# Fitting a helical minibinder to the loops of a ferredoxin

This site on a Burkholderiales ferredoxin, an iron–sulfur electron carrier, posed a problem of mixed chemistry. It consisted mostly of loops, where proline and aromatic rings lay beside hydroxyl groups, charged side chains and exposed backbone. Covering such a surface displaces water, which is favorable over nonpolar groups but costly for polar groups left without a partner.

Target sequence: MKAIVQPGGFHFDLEPDRTLLQSAEAGGIELPSSCRNGTCRTCLCRLVSGRIRYRIEWPGVSAEEKAEGWILPCVAEPEGDVTIDVPYAFAVF

Starting binder, 90 residues: VIRRVEFLAYVARMYARHSDANIRENYPYNAEMILRNLSRILRFPLSPEVRRILREAMREARRITPRNFRRTIRSIIRKLERVLRILRNQ

All structures here were computed models, and the binding outcomes were predicted from them rather than measured. The binder met the target with its first two helices and the loop between them. Each mutant was made from the running best, initially the starting design, and compared with it.

## Arg4→Phe + Tyr10→Leu + Tyr29→Thr

The Arg4→Phe + Tyr10→Leu + Tyr29→Thr mutant was built from the running best and was predicted to be the weaker binder. On helix 1, Arg4 had rested against target Phe90 and hydrogen-bonded to the backbone of target Val92, while Tyr10 had covered target Pro32 and Tyr88. On helix 2, Tyr29 had hydrogen-bonded to target Ser33 and touched Ser34. The mutant could not be placed reliably on the target, and it was dropped without any one edit being singled out.

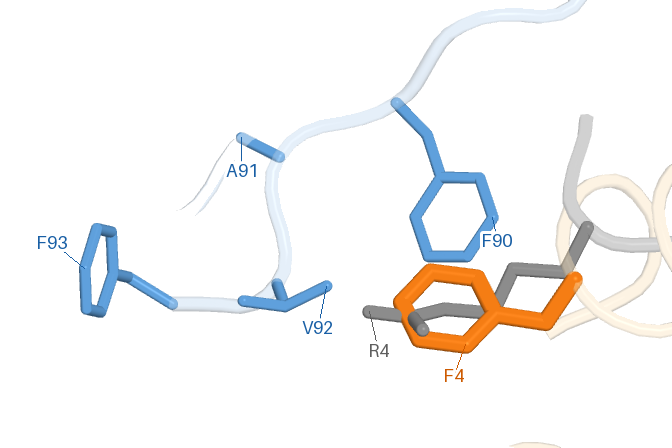
Arg4→Phe, with the old side chain in gray, the new one in orange, and target Phe90, Ala91, Val92 and Phe93 in blue. Each close-up shows one of several predicted models, with close polar atoms joined by dashes; a bond that most other predictions lack is treated as absent in the text.

## Phe7→Pro + His18→Arg + Asn22→Met

Swapped into the running best, Phe7→Pro + His18→Arg + Asn22→Met severely impaired predicted binding. Phe7, on helix 1, had nestled among target Glu30, Leu31, Pro32, Tyr88 and Phe90. His18 in the loop and Asn22 on helix 2 had both touched target Cys40, hydrogen-bonding to target Thr42 and Thr39 respectively. No dependable complex emerged. Proline removed the aromatic ring and may have distorted the helix, though the other edits could also have contributed.

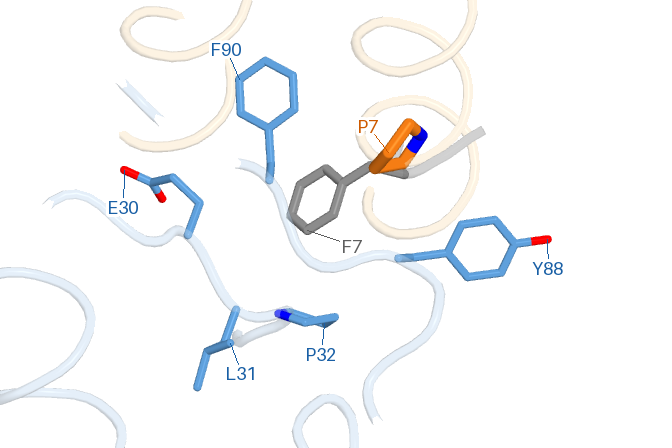
Phe7→Pro beside target Glu30, Leu31, Pro32, Tyr88 and Phe90.

## Tyr29→Phe

For Tyr29→Phe, the prediction was no real difference in affinity. Removing the hydroxyl cost the hydrogen bond to target Ser33, but the ring still lay against target Ser34 and now also met target Arg36. Either that bond contributed little or the new packing offset its loss. The running best kept its tyrosine.

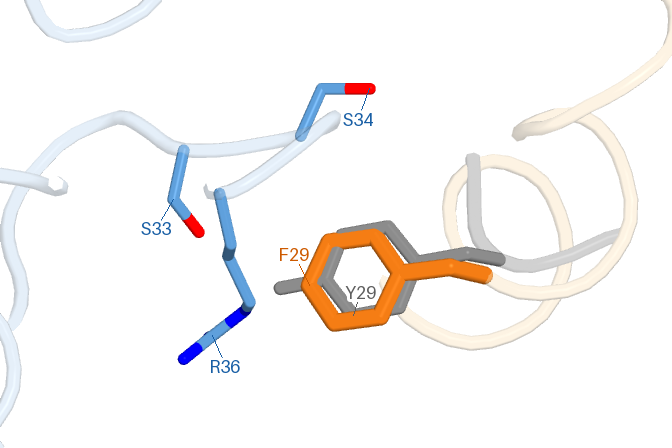
Tyr29→Phe beside target Ser33, Ser34 and Arg36.

## Phe7→Tyr

The Phe7→Tyr mutant was modelled as neither stronger nor weaker than the running best. The ring kept all its neighbors, and the added hydroxyl hydrogen-bonded to target Glu30 and the backbone of target Leu31. A hydroxyl must give up bonds to water on entering an interface, so the new bonds may only have repaid that cost. Phe7 stayed.

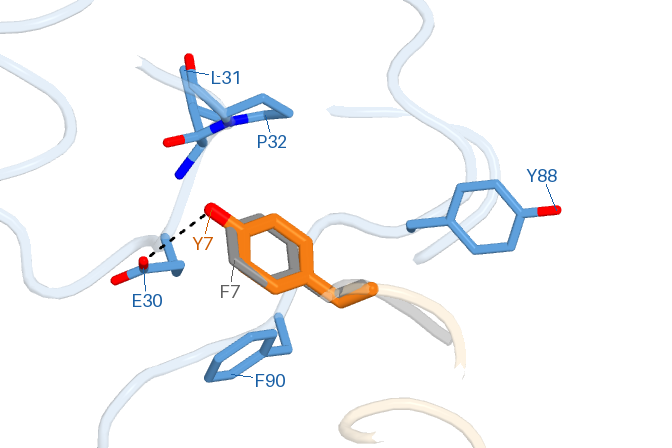
Phe7→Tyr among target Glu30, Leu31, Pro32, Tyr88 and Phe90.

## Arg36→Asn

Introduced into the binder's helix 2, Arg36→Asn weakened predicted binding. The arginine had formed a salt bridge with target Glu30. The mutant's placement was uncertain, but asparagine is short and neutral, so loss of the charge pair was the likely cause. The edit was not kept.

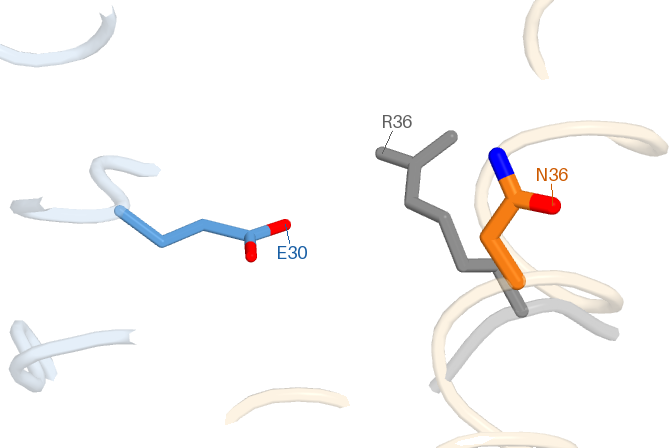
Binder Arg36→Asn beside target Glu30.

## Tyr15→Gln

The computed verdict on Tyr15→Gln was a large loss in affinity. From helix 1, Tyr15 had hydrogen-bonded to the backbone of target Ser33 while lying against target Ser34 and Thr42. The model did not settle on a position for the mutant. Glutamine can also donate hydrogen bonds, but it probably lacked the reach and rigid surface of the tyrosine.

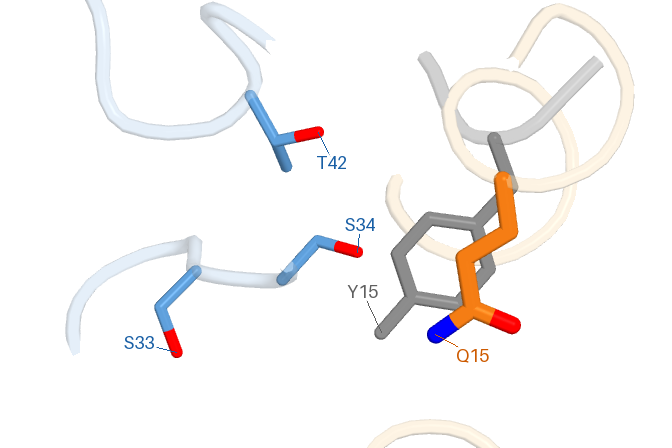
Tyr15→Gln beside target Ser33, Ser34 and Thr42.

## Phe7→Leu + Asn26→Met + Asn30→Ser

Built from the running best, the Phe7→Leu + Asn26→Met + Asn30→Ser mutant was predicted to be by far the weaker binder. Besides replacing the broadly packed Phe7 ring, it altered helix 2, where Asn26 had touched target Cys35 and Asn30 had hydrogen-bonded to target Ser34. Its new contacts could not be trusted. Shortening the side chains at binder positions 7 and 30 may have left gaps, but the edits' effects could not be separated.

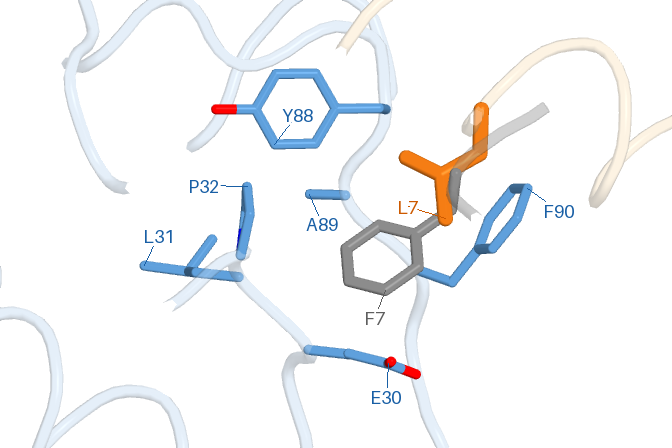
Phe7→Leu among target Glu30, Leu31, Pro32, Tyr88, Ala89 and Phe90.

## His18→Leu

Placed in the binder's loop, His18→Leu reduced predicted binding. Histidine had combined packing against target Cys40 with a hydrogen bond to target Thr42. Leucine offers bulk without a polar group, which suggested that the bond or the ring's shape mattered, although there was no reliable structure to confirm this.

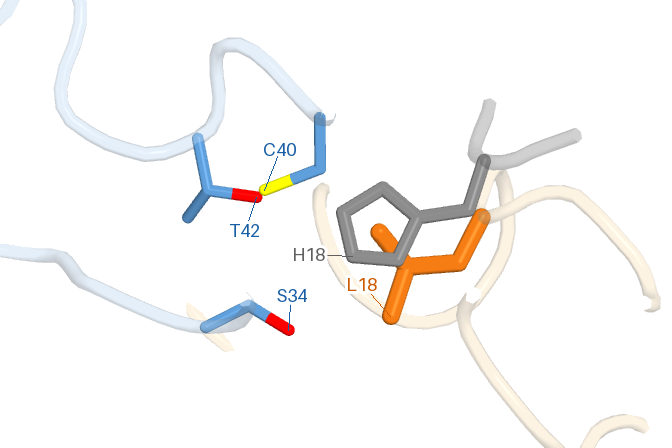
His18→Leu beside target Ser34, Cys40 and Thr42.

## Tyr10→Val + Asn22→Gly + Tyr29→Phe

For Tyr10→Val + Asn22→Gly + Tyr29→Phe, the expectation from modelling was a steep fall in affinity. The bound arrangement was unresolved. Valine had less reach toward target Pro32 and Tyr88, while glycine, a poor helix former, had no side chain to offer target Thr39 and Cys40. Since Tyr29→Phe alone had been neutral, suspicion fell on the other two edits or on the combination.

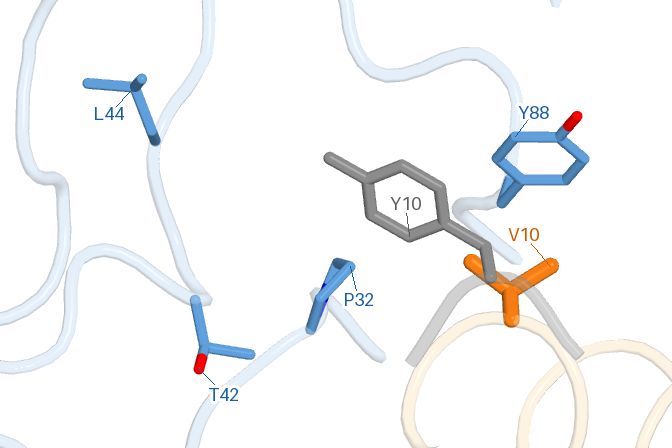
Tyr10→Val with target Pro32, Thr42, Leu44 and Tyr88.

## Tyr15→His

The Tyr15→His mutant was computed to bind far more weakly than the running best. It yielded no convincing complex. Histidine preserved an aromatic ring, but a shorter side chain probably could not reach the backbone of target Ser33 as the tyrosine hydroxyl had. Together with the glutamine result, this suggested that the position needed tyrosine's particular geometry.

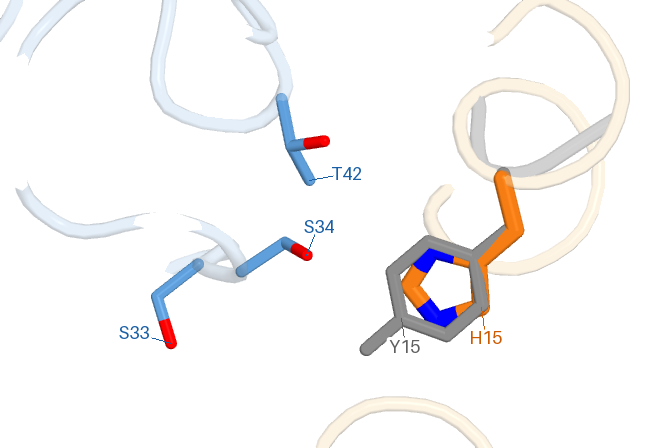
Tyr15→His, laid onto the earlier design's pose, with target Ser33, Ser34 and Thr42.

## Glu6→Leu + His18→Arg + Arg40→Gln

Swapping in Glu6→Leu + His18→Arg + Arg40→Gln sharply lowered predicted binding. Glu6, on helix 1, had leaned on target Tyr88, and Arg40, on helix 2, had formed a salt bridge with target Glu30. Where the replacements sat remained unclear. A long, charged arginine may have fitted poorly in histidine's place beside target Cys40 and Thr42, but that edit was never tested alone.

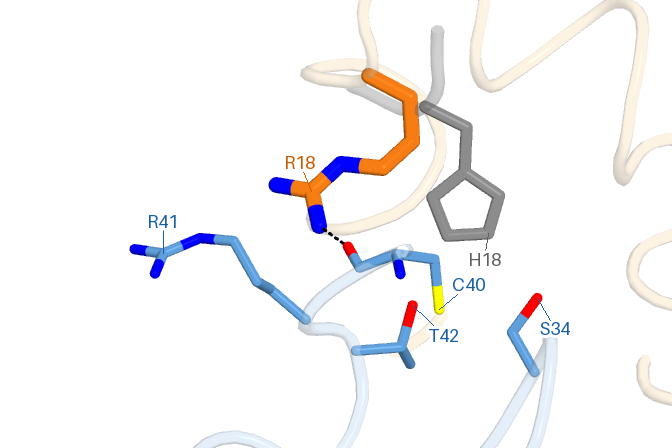
His18→Arg with target Ser34, Cys40, Arg41 and Thr42.

## His18→Tyr + Ala21→Ser + Asn30→Asp

The prediction for His18→Tyr + Ala21→Ser + Asn30→Asp was a large loss in affinity. Ala21, on helix 2, had made no lasting contact, whereas His18 and Asn30 had hydrogen-bonded to target Thr42 and Ser34 respectively. A bulkier ring and a new negative charge could each have upset those bonds, though without a trustworthy complex this remained conjecture.

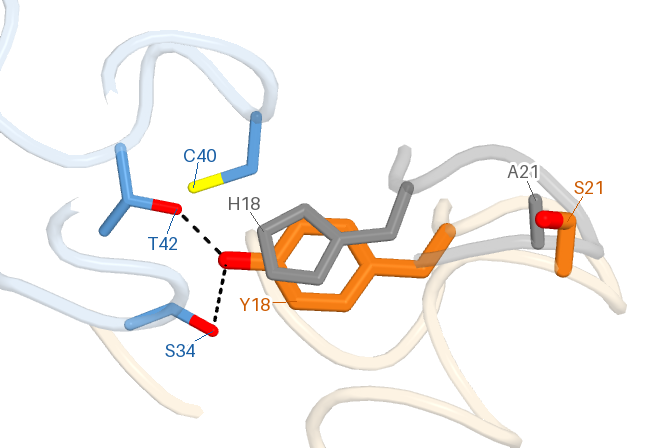
His18→Tyr + Ala21→Ser with target Ser34, Cys40 and Thr42.

## Asn30→Gln

Made from the running best, the Asn30→Gln mutant was predicted to be much the weaker binder. Glutamine retained the amide group with which asparagine had bonded to target Ser34, but carried it one methylene farther out. Its position could not be established. So large a penalty for so small an edit suggested tight limits on space or hydrogen-bond geometry.

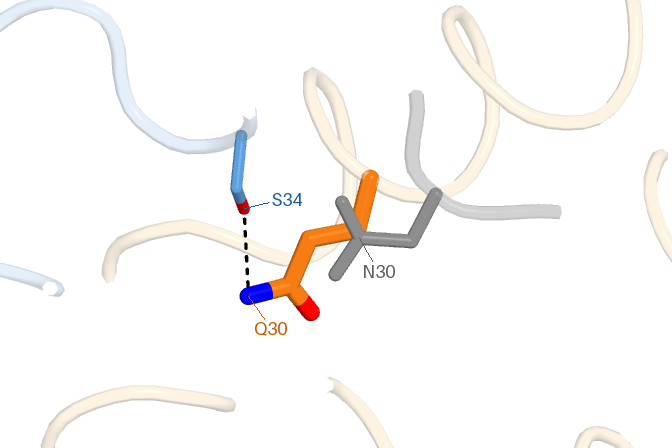
Asn30→Gln beside target Ser34.

## Val11→Met

Substituted into helix 1, Val11→Met impaired modelled binding. The compact valine had sat against target Pro32. Methionine is also nonpolar, but its longer chain may have crowded that contact; the model was too uncertain to show this. The starting design remained the running best.

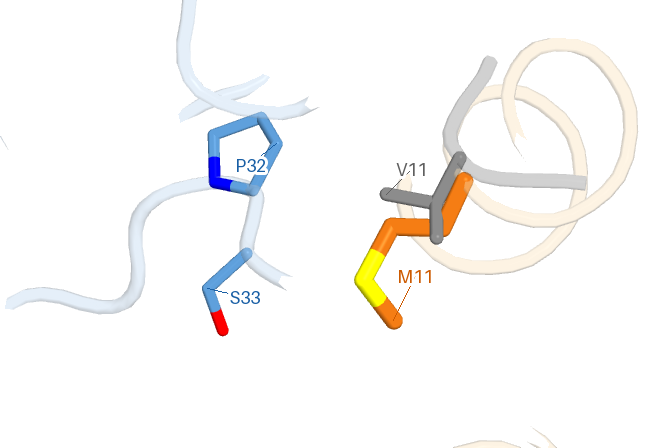
Val11→Met beside target Pro32 and Ser33.

## Met33→Leu

For Met33→Leu, on helix 2, the models pointed to a gain in affinity. Methionine had only grazed target Glu30, and leucine merely brushed target Glu30 and Ser33, so direct contacts did little to explain the result. One helical turn away, however, binder Tyr29 gained packing against target Ser33 and Arg36. The branched, less flexible leucine may have helped this stretch settle against the target. The mutant became the running best.

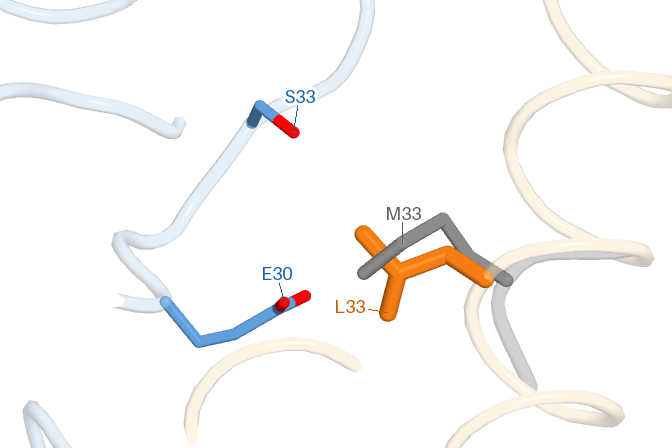
Met33→Leu beside target Glu30 and Ser33.

## Tyr29→Asn + Asn37→Val + Arg40→Tyr

The Tyr29→Asn + Asn37→Val + Arg40→Tyr mutant was built from the running best, now carrying Leu33, and was predicted to be the stronger binder. All three edits lay on helix 2. Asn29 exchanged tyrosine's packing and its bond to target Ser33 for a hydrogen bond to the backbone of target Ser34. Val37 pressed against target Glu30 and Phe90, which asparagine had only skimmed. Tyr40 gave up the salt bridge to target Glu30 and lay against target Phe90 and Val92.

Elsewhere, binder Tyr10 left target Pro32, binder His18 left target Cys40, and binder Asn22 lost its bond to target Thr39. Better coverage of the target's nonpolar tail, together with the new backbone bond, plausibly outweighed these losses. The edits were kept as a set, and none could be credited alone.

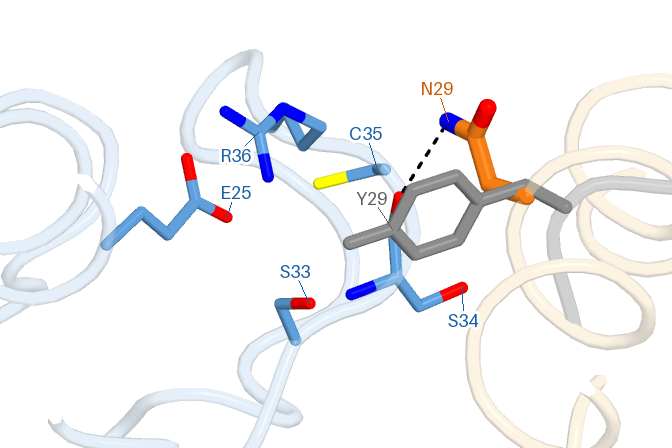
Tyr29→Asn with target Glu25, Ser33, Ser34, Cys35 and Arg36.

## Met33→Leu + Tyr29→Asn + Asn37→Val + Arg40→Tyr together

The best design overall carried these four edits. It was predicted to bind far better than the start, and its interface was modelled with confidence.

Final binder: VIRRVEFLAYVARMYARHSDANIRENYPNNAELILRVLSYILRFPLSPEVRRILREAMREARRITPRNFRRTIRSIIRKLERVLRILRNQ

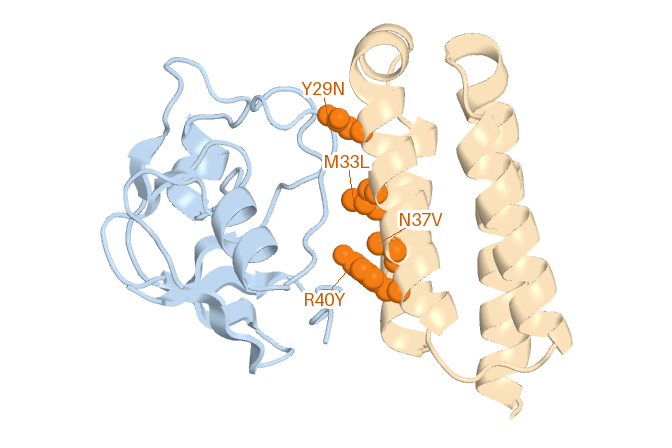
The whole final complex, with the target in pale blue, the binder in pale orange and the side chains that differ from the start as orange spheres.

## What the predictions favored

Over the target's Pro32 and its tail, the predictions favored nonpolar coverage. Binder position 7 accepted phenylalanine or tyrosine, and position 11 did better with compact valine than with methionine. Binder Val37 and Tyr40, introduced alongside Asn29, extended the coverage across target Phe90 and Val92. Binder Arg4, Glu6, Tyr10 and Met14 also packed in this region, though their separate contributions were untested.

Along the target's polar loop, the predictions favored precisely placed partners: binder Tyr15 for the backbone of target Ser33, binder Asn30 for target Ser34, binder His18 for target Thr42, and the positive binder Arg36 for target Glu30. Binder position 29 was more permissive, and the salt bridge from position 40 could be traded away in the final combination.

The edits to avoid were those that shortened binder Tyr15, lengthened Asn30 or Val11, made His18 nonpolar, or replaced Arg36 with a short, neutral residue. Combinations that removed the ring at position 7 also fared badly. In these models, the size and shape of a side chain appeared to matter as well as its chemical class.